# Mutating a nanobody against an Oscillibacter integrase domain protein

The target is an integrase DNA-binding domain-containing protein from uncultured Oscillibacter sp.

Target sequence: MPDKRKDSKGRTLRNDETQQPDGRYKFRYTYENGERRTVYSWKLVATDKLKDGQRGQESLREKEKRILKDLDGHIKTKRGESYS

Starting nanobody, numbered sequentially along its chain: QVQLQESGGGLVQPGGSLRLSCAASGFTVSDNHMRWYRQAPGEEREFVAFIRKGSGRTNYADSVKGRFTISRDNGKNTLYLQMNSLKPEDTAVYFCVAQLGPDRDSWGQGTQVTVSS

Co-folded model of the target and the binder:
Amino acid sequence: MPDKRKDSKGRTLRNDETQQPDGRYKFRYTYENGERRTVYSWKLVATDKLKDGQRGQESLREKEKRILKDLDGHIKTKRGESYS
Amino acid sequence: QVQLQESGGGLVQPGGSLRLSCAASGFTVSDNHMRWYRQAPGEEREFVAFIRKGSGRTNYADSVKGRFTISRDNGKNTLYLQMNSLKPEDTAVYFCVAQLGPDRDSWGQGTQVTVSS
């Protein structure tokens, strides 16, 4: 088992984060009925730059913050729904 | 070592009530997403109730909503399922389930609930 999980830039990933072979970051979380769901982003943090042709999206960690806030019941929003 | 031990199952008449307990060791119940599942003979396991780590927000299968209540007691490190207005279709083995990681669950051995008309 690797003791330190790092992205392609050497940054430490959180327990629920992985970087895919194509470079996208993945966050896996538990939705309201215990159902596991997944979101992706080309960016780990807001200051990451996108390559040409990649669509501008929130970073993974911005998505994580909003998703976890909504699921903890502070503010119910449509953003807590699956991003299909 | 992670352990989940269910108790409180038994035979009950329709309309009756039972409270299931799931004593946990090797992890803290409130730090983990917890669920109840059930399985009737010859059927697939069915989601019953969920309680979210931390906040304790809950969710239920439609078939039990309004009748069942999931809760936890952090002092006793125990998960509960209060089952009211029981129906024969609630007859099943009930399992306590802990989500210990992104793709890792730990299951108890189950406790039998029988609702006999």
């Amino acid at each position: 088992m690797p003791d330190k999980r790092k992205d392609s830039k050497g940054r430490t990933l959180r327990n629920d984060e992985t970087q895919q072979p194509d470079g996208r970051y993945k966050f896996r979380y538990t939705y309201e009925n215990g159902e596991r769901r997944t979101v992706y982003s080309w960016k780990l943090v807001a200051t990451d730059k996108l390559k040409d042709g990649q669509r501008g999206q929130e970073s993974l960690r911005e998505k994580e913050k909003r998703i976890l806030k909504d699921l903890d019941g502070h503010i119910k929003t449509k953003r807590g729904e699956s991003y299909s | 070592q992670v352990q989940l031990q269910e108790s409180g199952g038994g035979l009950v008449q329709p309309g009756g009530s039972l409270r299931l307990s799931c004593a946990a060791s090797g992890f803290t119940v409130s730090d983990n997403h917890m669920r109840w599942y059930r399985q009737a003979p010859g059927e697939e396991r069915e989601f019953v109730a969920f309680i979210r780590k931390g906040s304790g927000r809950t969710n239920y299968a439609d078939s039990v909503k309004g009748r069942f209540t999931i809760s936890r007691d952090n002092g006793k490190n125990t998960l509960y399922l209060q089952m009211n207005s029981l129906k024969p279709e609630d007859t099943a083995v009930y399992f306590c389930v802990a989500q210990l990681g992104p793709d890792r669950d730990s299951w108890g051995q189950g406790t039998q609930v029988t609702v006999s008309s």

All structures and binding effects described here are computed predictions, not measurements.

## Phe50Leu

Phe50Leu is expected to weaken binding relative to the starting nanobody, which serves as the reference. The binder's Phe50, in CDR2, rests against target Thr30, Glu32, Asn33 and Gly34. With leucine, no reliable pose emerges, perhaps because a smaller, branched side chain cannot cover this surface as the flat ring does.

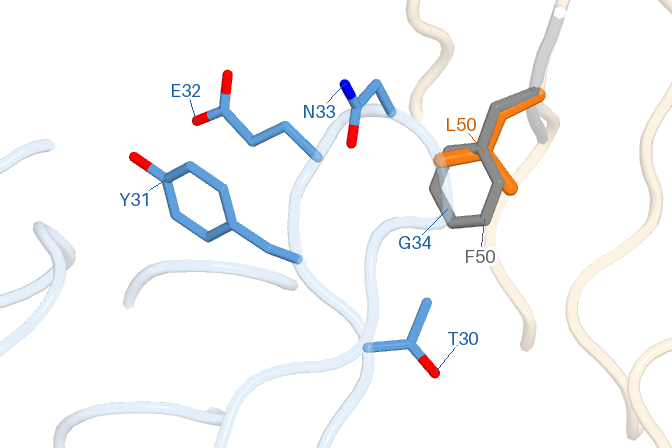
Phe50Leu on the reference pose, with the old side chain in gray, the new one in orange and target Thr30 to Gly34 in blue. Dashes in these pictures mark polar contacts in a single prediction; a bond that most other predictions lack is treated as absent in the text.

## Asp105Lys

For binding to the target, Asp105Lys is predicted to be inconsequential, and the reference stays. Asp105 in the binder's CDR3 forms a salt bridge with target Arg36. Lysine puts a like charge near that arginine but hydrogen-bonds to target Thr30.

The pose also shifts. Binder His33 and Phe50 lose their packing against target Thr30, while His33 gains a hydrogen bond to target Asp72. Binder Arg35 moves away from target Arg36 and bonds to the target backbone at Tyr31 and Glu32. These gains plausibly offset the losses.

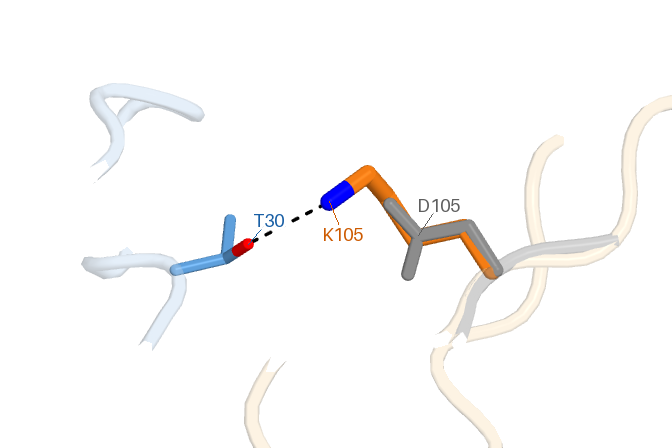
Asp105Lys beside target Thr30, with the old binder laid onto the new pose.

## Ser55Tyr + Pro102Asn

With the reference as the baseline, Ser55Tyr + Pro102Asn lowers predicted affinity. Binder Ser55, in CDR2, only grazes target Asp72. Binder Pro102, in CDR3, lies against target Asp16 and hydrogen-bonds through its backbone to target Arg36. The proline has more to lose, but the design cannot be placed with confidence and neither mutation is isolated.

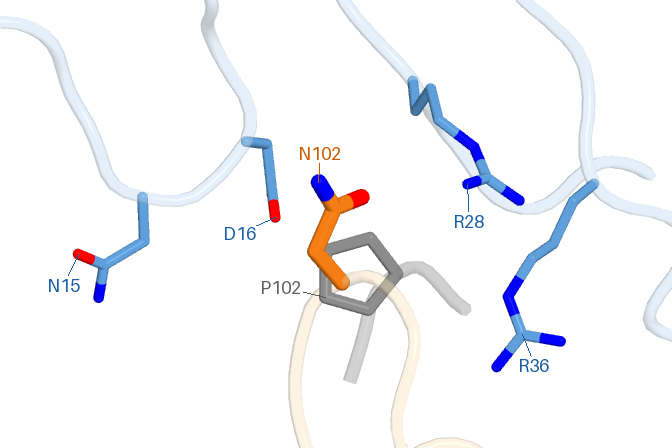
Pro102Asn among target Asn15, Asp16, Arg28 and Arg36.

## Phe50Leu + Pro102Leu

Weaker binding is the expectation for Phe50Leu + Pro102Leu. The design gives up both the aromatic ring over target Thr30 and the proline against target Asp16, and its pose is uncertain. Since Phe50Leu is unfavorable alone, this says little about leucine at binder position 102.

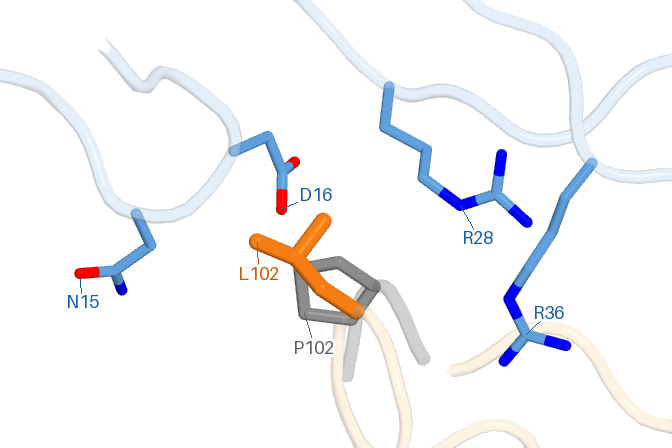
Pro102Leu on the reference pose, near target Asn15, Asp16, Arg28 and Arg36.

## His33Asn + Gly101Thr

For modelled binding, His33Asn + Gly101Thr is harmful. In the reference, His33 of the binder's CDR1 touches target Thr30, and the backbone of binder Gly101 hydrogen-bonds to target Arg36. A β-branched threonine might reshape CDR3, but without a dependable pose the contacts cannot show which mutation is responsible.

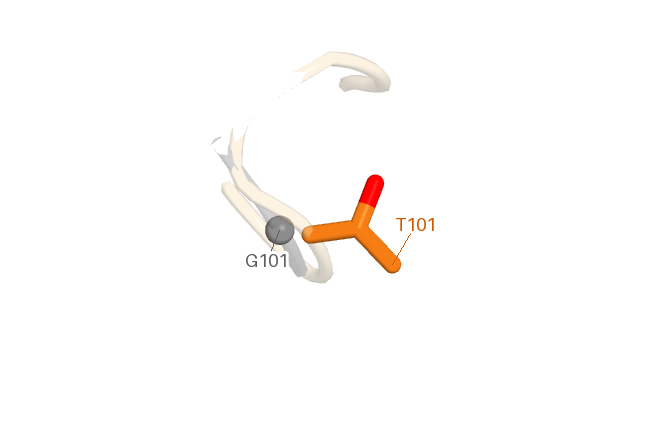
Gly101Thr on the reference pose, with no target residue close enough to draw.

## His33Asn + Pro102Gly

Against the reference, His33Asn + Pro102Gly lowers computed affinity. Both mutations remove a ring that touches the target, at Thr30 and Asp16 respectively, and no convincing complex results. Glycine may also loosen a loop that proline holds rigid, although its effect cannot be separated from the asparagine's.

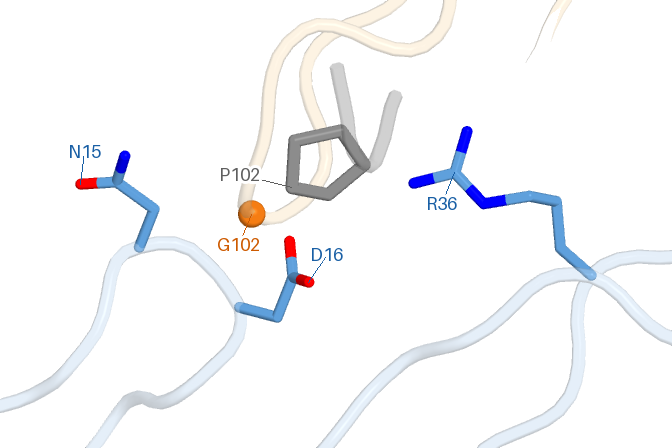
Pro102Gly near target Asn15, Asp16 and Arg36.

## Pro102Asp

Pro102Asp is expected to weaken binding. Here the binder's proline is replaced alone, which is enough to leave the pose unresolved. The likely cost is its packing and backbone restraint, and a carboxylate next to target Asp16 may add repulsion.

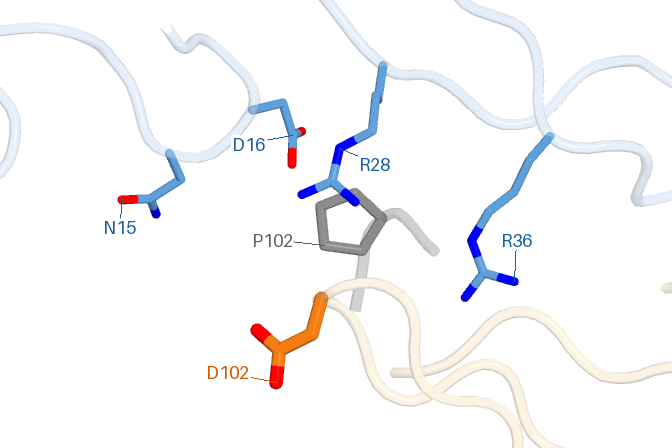
Pro102Asp with target Asn15, Asp16, Arg28 and Arg36.

## Arg35Trp + Asp103Gly

Arg35Trp + Asp103Gly is predicted to harm binding. Tryptophan removes the positive charge of binder Arg35, in CDR1, from beside target Arg36, while glycine removes the salt bridge and packing between binder Asp103 and target Arg28. The design has no trustworthy pose. Any relief from repulsion seems outweighed by the lost bridge, the bulky indole or both.

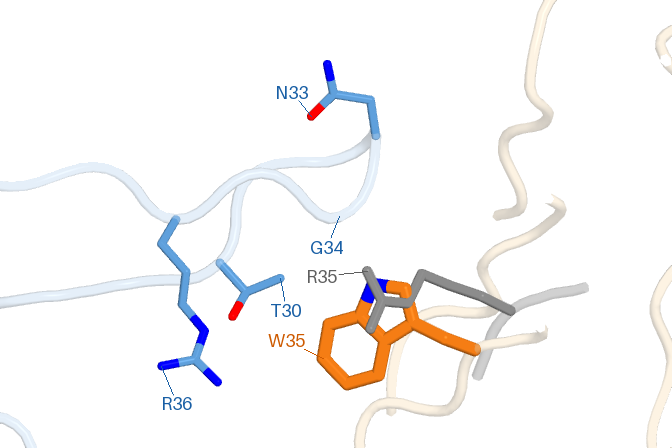
Arg35Trp facing target Thr30, Asn33, Gly34 and Arg36.

## Asn59Lys

Relative to the reference, Asn59Lys lowers predicted affinity. Asn59 in the binder's CDR2 sits against target Glu32, so lysine might seem to offer a salt bridge. Instead the pose becomes uncertain, possibly because the longer side chain fits poorly. A nearby opposite charge does not guarantee a useful pair.

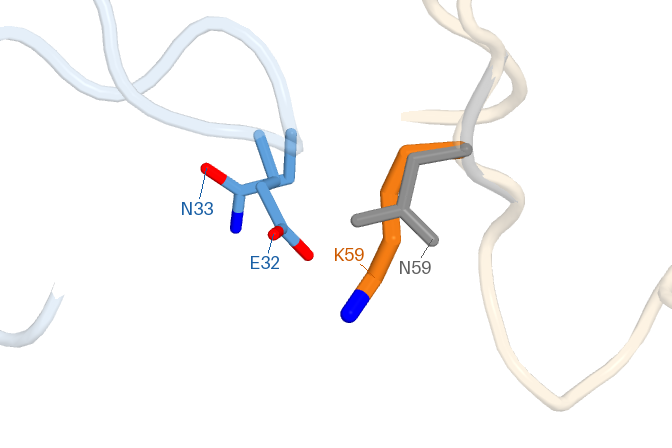
Asn59Lys on the reference pose, beside target Glu32 and Asn33.

## Pro102Glu

The expectation for Pro102Glu is weaker binding. Glutamate reaches farther than aspartate, yet it too yields no reliable pose in place of the proline's contact with target Asp16. Acidic, amide, aliphatic and glycine replacements all occur in poorer designs, which suggests that proline's shape matters, though only the acids are tested alone.

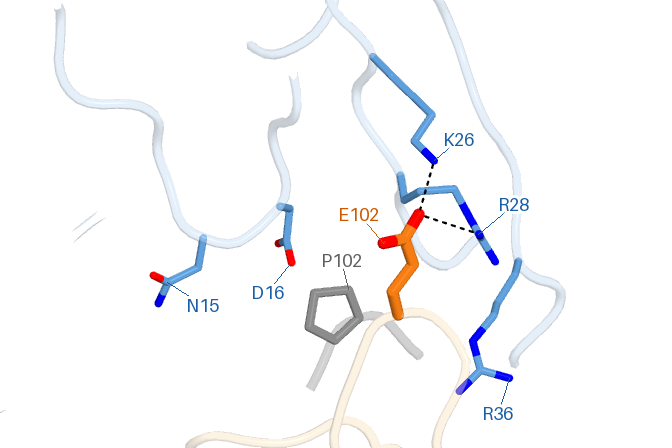
Pro102Glu among target Asn15, Asp16, Lys26, Arg28 and Arg36.

## His33Asp

For predicted binding, His33Asp is highly beneficial, and this design becomes the reference. Histidine packs against target Thr30, whereas aspartate hardly reaches it, and the pose shifts. Binder Arg35 now hydrogen-bonds to that threonine, and binder Asn32 and the backbone of binder Asp31 both bond to target Asn15. In exchange, binder Phe50 leaves target Asn33 and Gly34, and binder Arg52 loses its bond to the backbone of target Tyr31.

The benefit appears indirect. A smaller, negative side chain may let CDR1 settle differently, perhaps by tempering the binder's nearby positive charges.

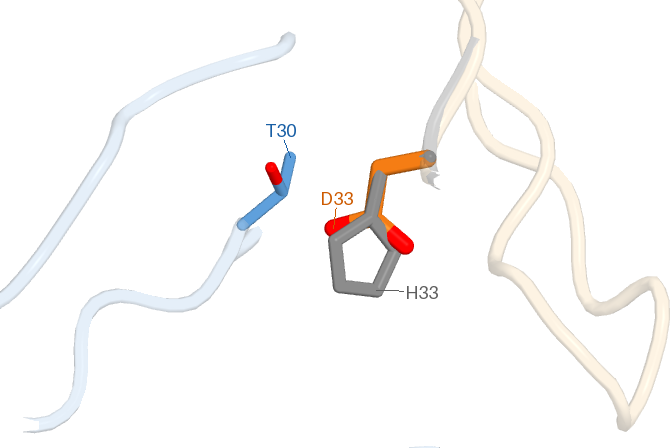
His33Asp beside target Thr30, with the old binder laid onto the new pose.

## Arg52Glu + Asp103Tyr

With the new reference as the baseline, Arg52Glu + Asp103Tyr sharply lowers computed affinity. Binder Arg52, in CDR2, bonds to the backbone of target Thr30, lies against target Leu68 and pairs with target Asp72. Binder Asp103 pairs with target Lys26 and Arg28. Reversing one charge and removing the other probably undoes both sets of salt bridges, and no credible pose remains.

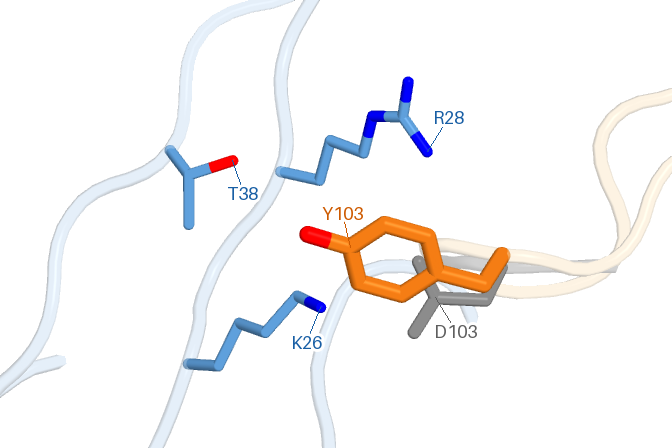
Asp103Tyr on the reference pose, near target Lys26, Arg28 and Thr38.

## Asn32Tyr + Gly101Tyr

Asn32Tyr + Gly101Tyr is expected to strengthen binding, and both mutations join His33Asp in the reference. In the binder's CDR1, Tyr32 trades a hydrogen bond to target Asn15 for packing against target Pro2 and Asn15. In CDR3, Gly101 only brushes target Arg5 and Asn15, whereas Tyr101 lies against that arginine and hydrogen-bonds to the backbone of target Asp3. Binder Pro102 also gains contact with target Arg28.

The rings appear to extend the interface over the target's N-terminal loop, though neither can be credited alone.

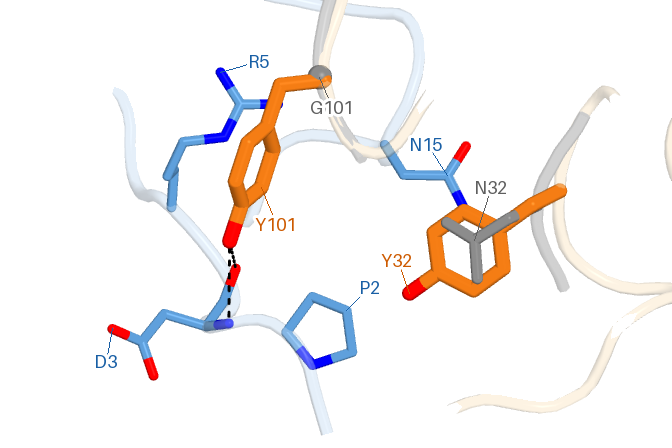
Asn32Tyr + Gly101Tyr with target Pro2, Asp3, Arg5 and Asn15.

## Phe27Tyr + Arg52Gln

For modelled binding, Phe27Tyr + Arg52Gln is very harmful. Binder Phe27, in CDR1, touches target Pro2, but tyrosine keeps no stable contact. Binder Arg52 engages the target's Thr30 backbone, Leu71 and Asp72, while the shorter, neutral glutamine merely skims target Leu68 and Asp72. Binder Arg57 takes over the Thr30 and Leu71 contacts without rescuing the design, pointing to the lost salt bridge, the lost Pro2 contact or both.

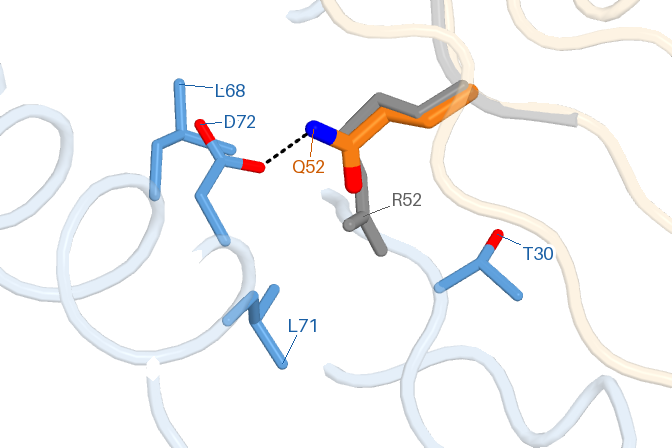
Arg52Gln near target Thr30, Leu68, Leu71 and Asp72.

## Arg52Ile + Arg57Met

Compared with the reference, Arg52Ile + Arg57Met greatly lowers predicted affinity. Both CDR2 arginines meet a target helix: Arg52 pairs with its Asp72, while Arg57 rests on that residue and bonds to the backbone of its Leu71. Hydrophobic side chains cannot reproduce these polar interactions, which may explain why the design finds no assured pose.

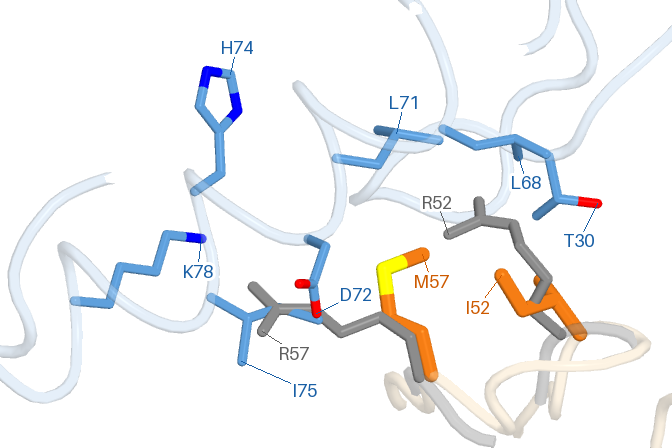
Arg52Ile + Arg57Met with target residues including Thr30, Leu68, Leu71 and Asp72.

## Gly56Glu + Asp105Gln

Gly56Glu + Asp105Gln is expected to weaken binding severely. Glutamine forfeits the salt bridge from binder Asp105 to target Arg36. Binder Gly56 has no lasting target contact, but glutamate could strain the CDR2 turn. The pose is unresolved, and since Asp105Lys is tolerated in the starting design, the bridge cannot be assumed to explain the loss.

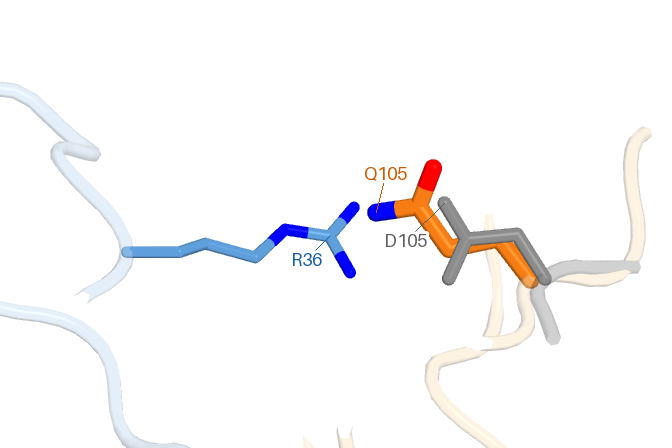
Asp105Gln on the reference pose, beside target Arg36.

## Phe50Ile + Gly54Ile

For binding to the target, Phe50Ile + Gly54Ile is predicted to be harmful. Local contacts do not explain this: binder position 50 still touches target Thr30, and position 54 still makes no steady contact. Elsewhere, binder Gln99 gains a bond to the backbone of target Arg28, but binder Tyr32, Arg35 and Arg52 lose their respective interactions with target Pro2, Thr30 and Asp72. The branched side chains may disturb how the surrounding loops sit.

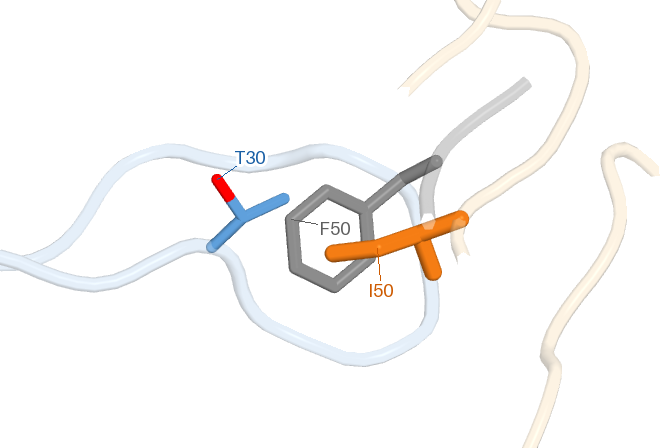
Phe50Ile beside target Thr30.

## Asn32Tyr + His33Asp + Gly101Tyr

The best design carries Asn32Tyr + His33Asp + Gly101Tyr and is predicted to bind far better than the starting nanobody, with a confidently modelled interface.

Final sequence: QVQLQESGGGLVQPGGSLRLSCAASGFTVSDYDMRWYRQAPGEEREFVAFIRKGSGRTNYADSVKGRFTISRDNGKNTLYLQMNSLKPEDTAVYFCVAQLYPDRDSWGQGTQVTVSS

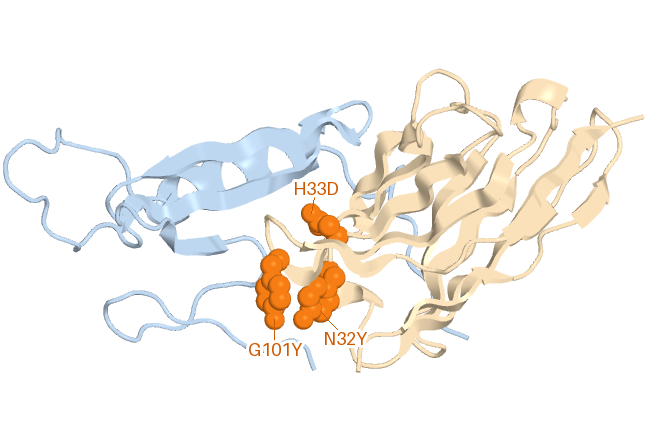
The final complex, with the target in pale blue, the binder in pale orange and the mutated side chains as orange spheres.

## What the target wants from a binder

The predictions favor aspartate at binder position 33, apparently for the pose it permits, and tyrosines at 32 and 101, taken together, to cover the target's N-terminal loop. They also favor matched charges: binder Arg52 against target Asp72, with binder Arg57 alongside, and binder Asp103 against target Lys26 and Arg28. The evidence for these comes from paired mutations, and that for binder Asp105 against target Arg36 is mixed.

Single mutations support keeping the binder's aromatic Phe50 over target Thr30, its compact, polar Asn59 beside target Glu32 and its rigid Pro102 against target Asp16. The changes to avoid, by these predictions, are replacing that proline, putting a branched aliphatic residue at binder position 50 or lysine at 59, and stripping the charge from 52 or 103.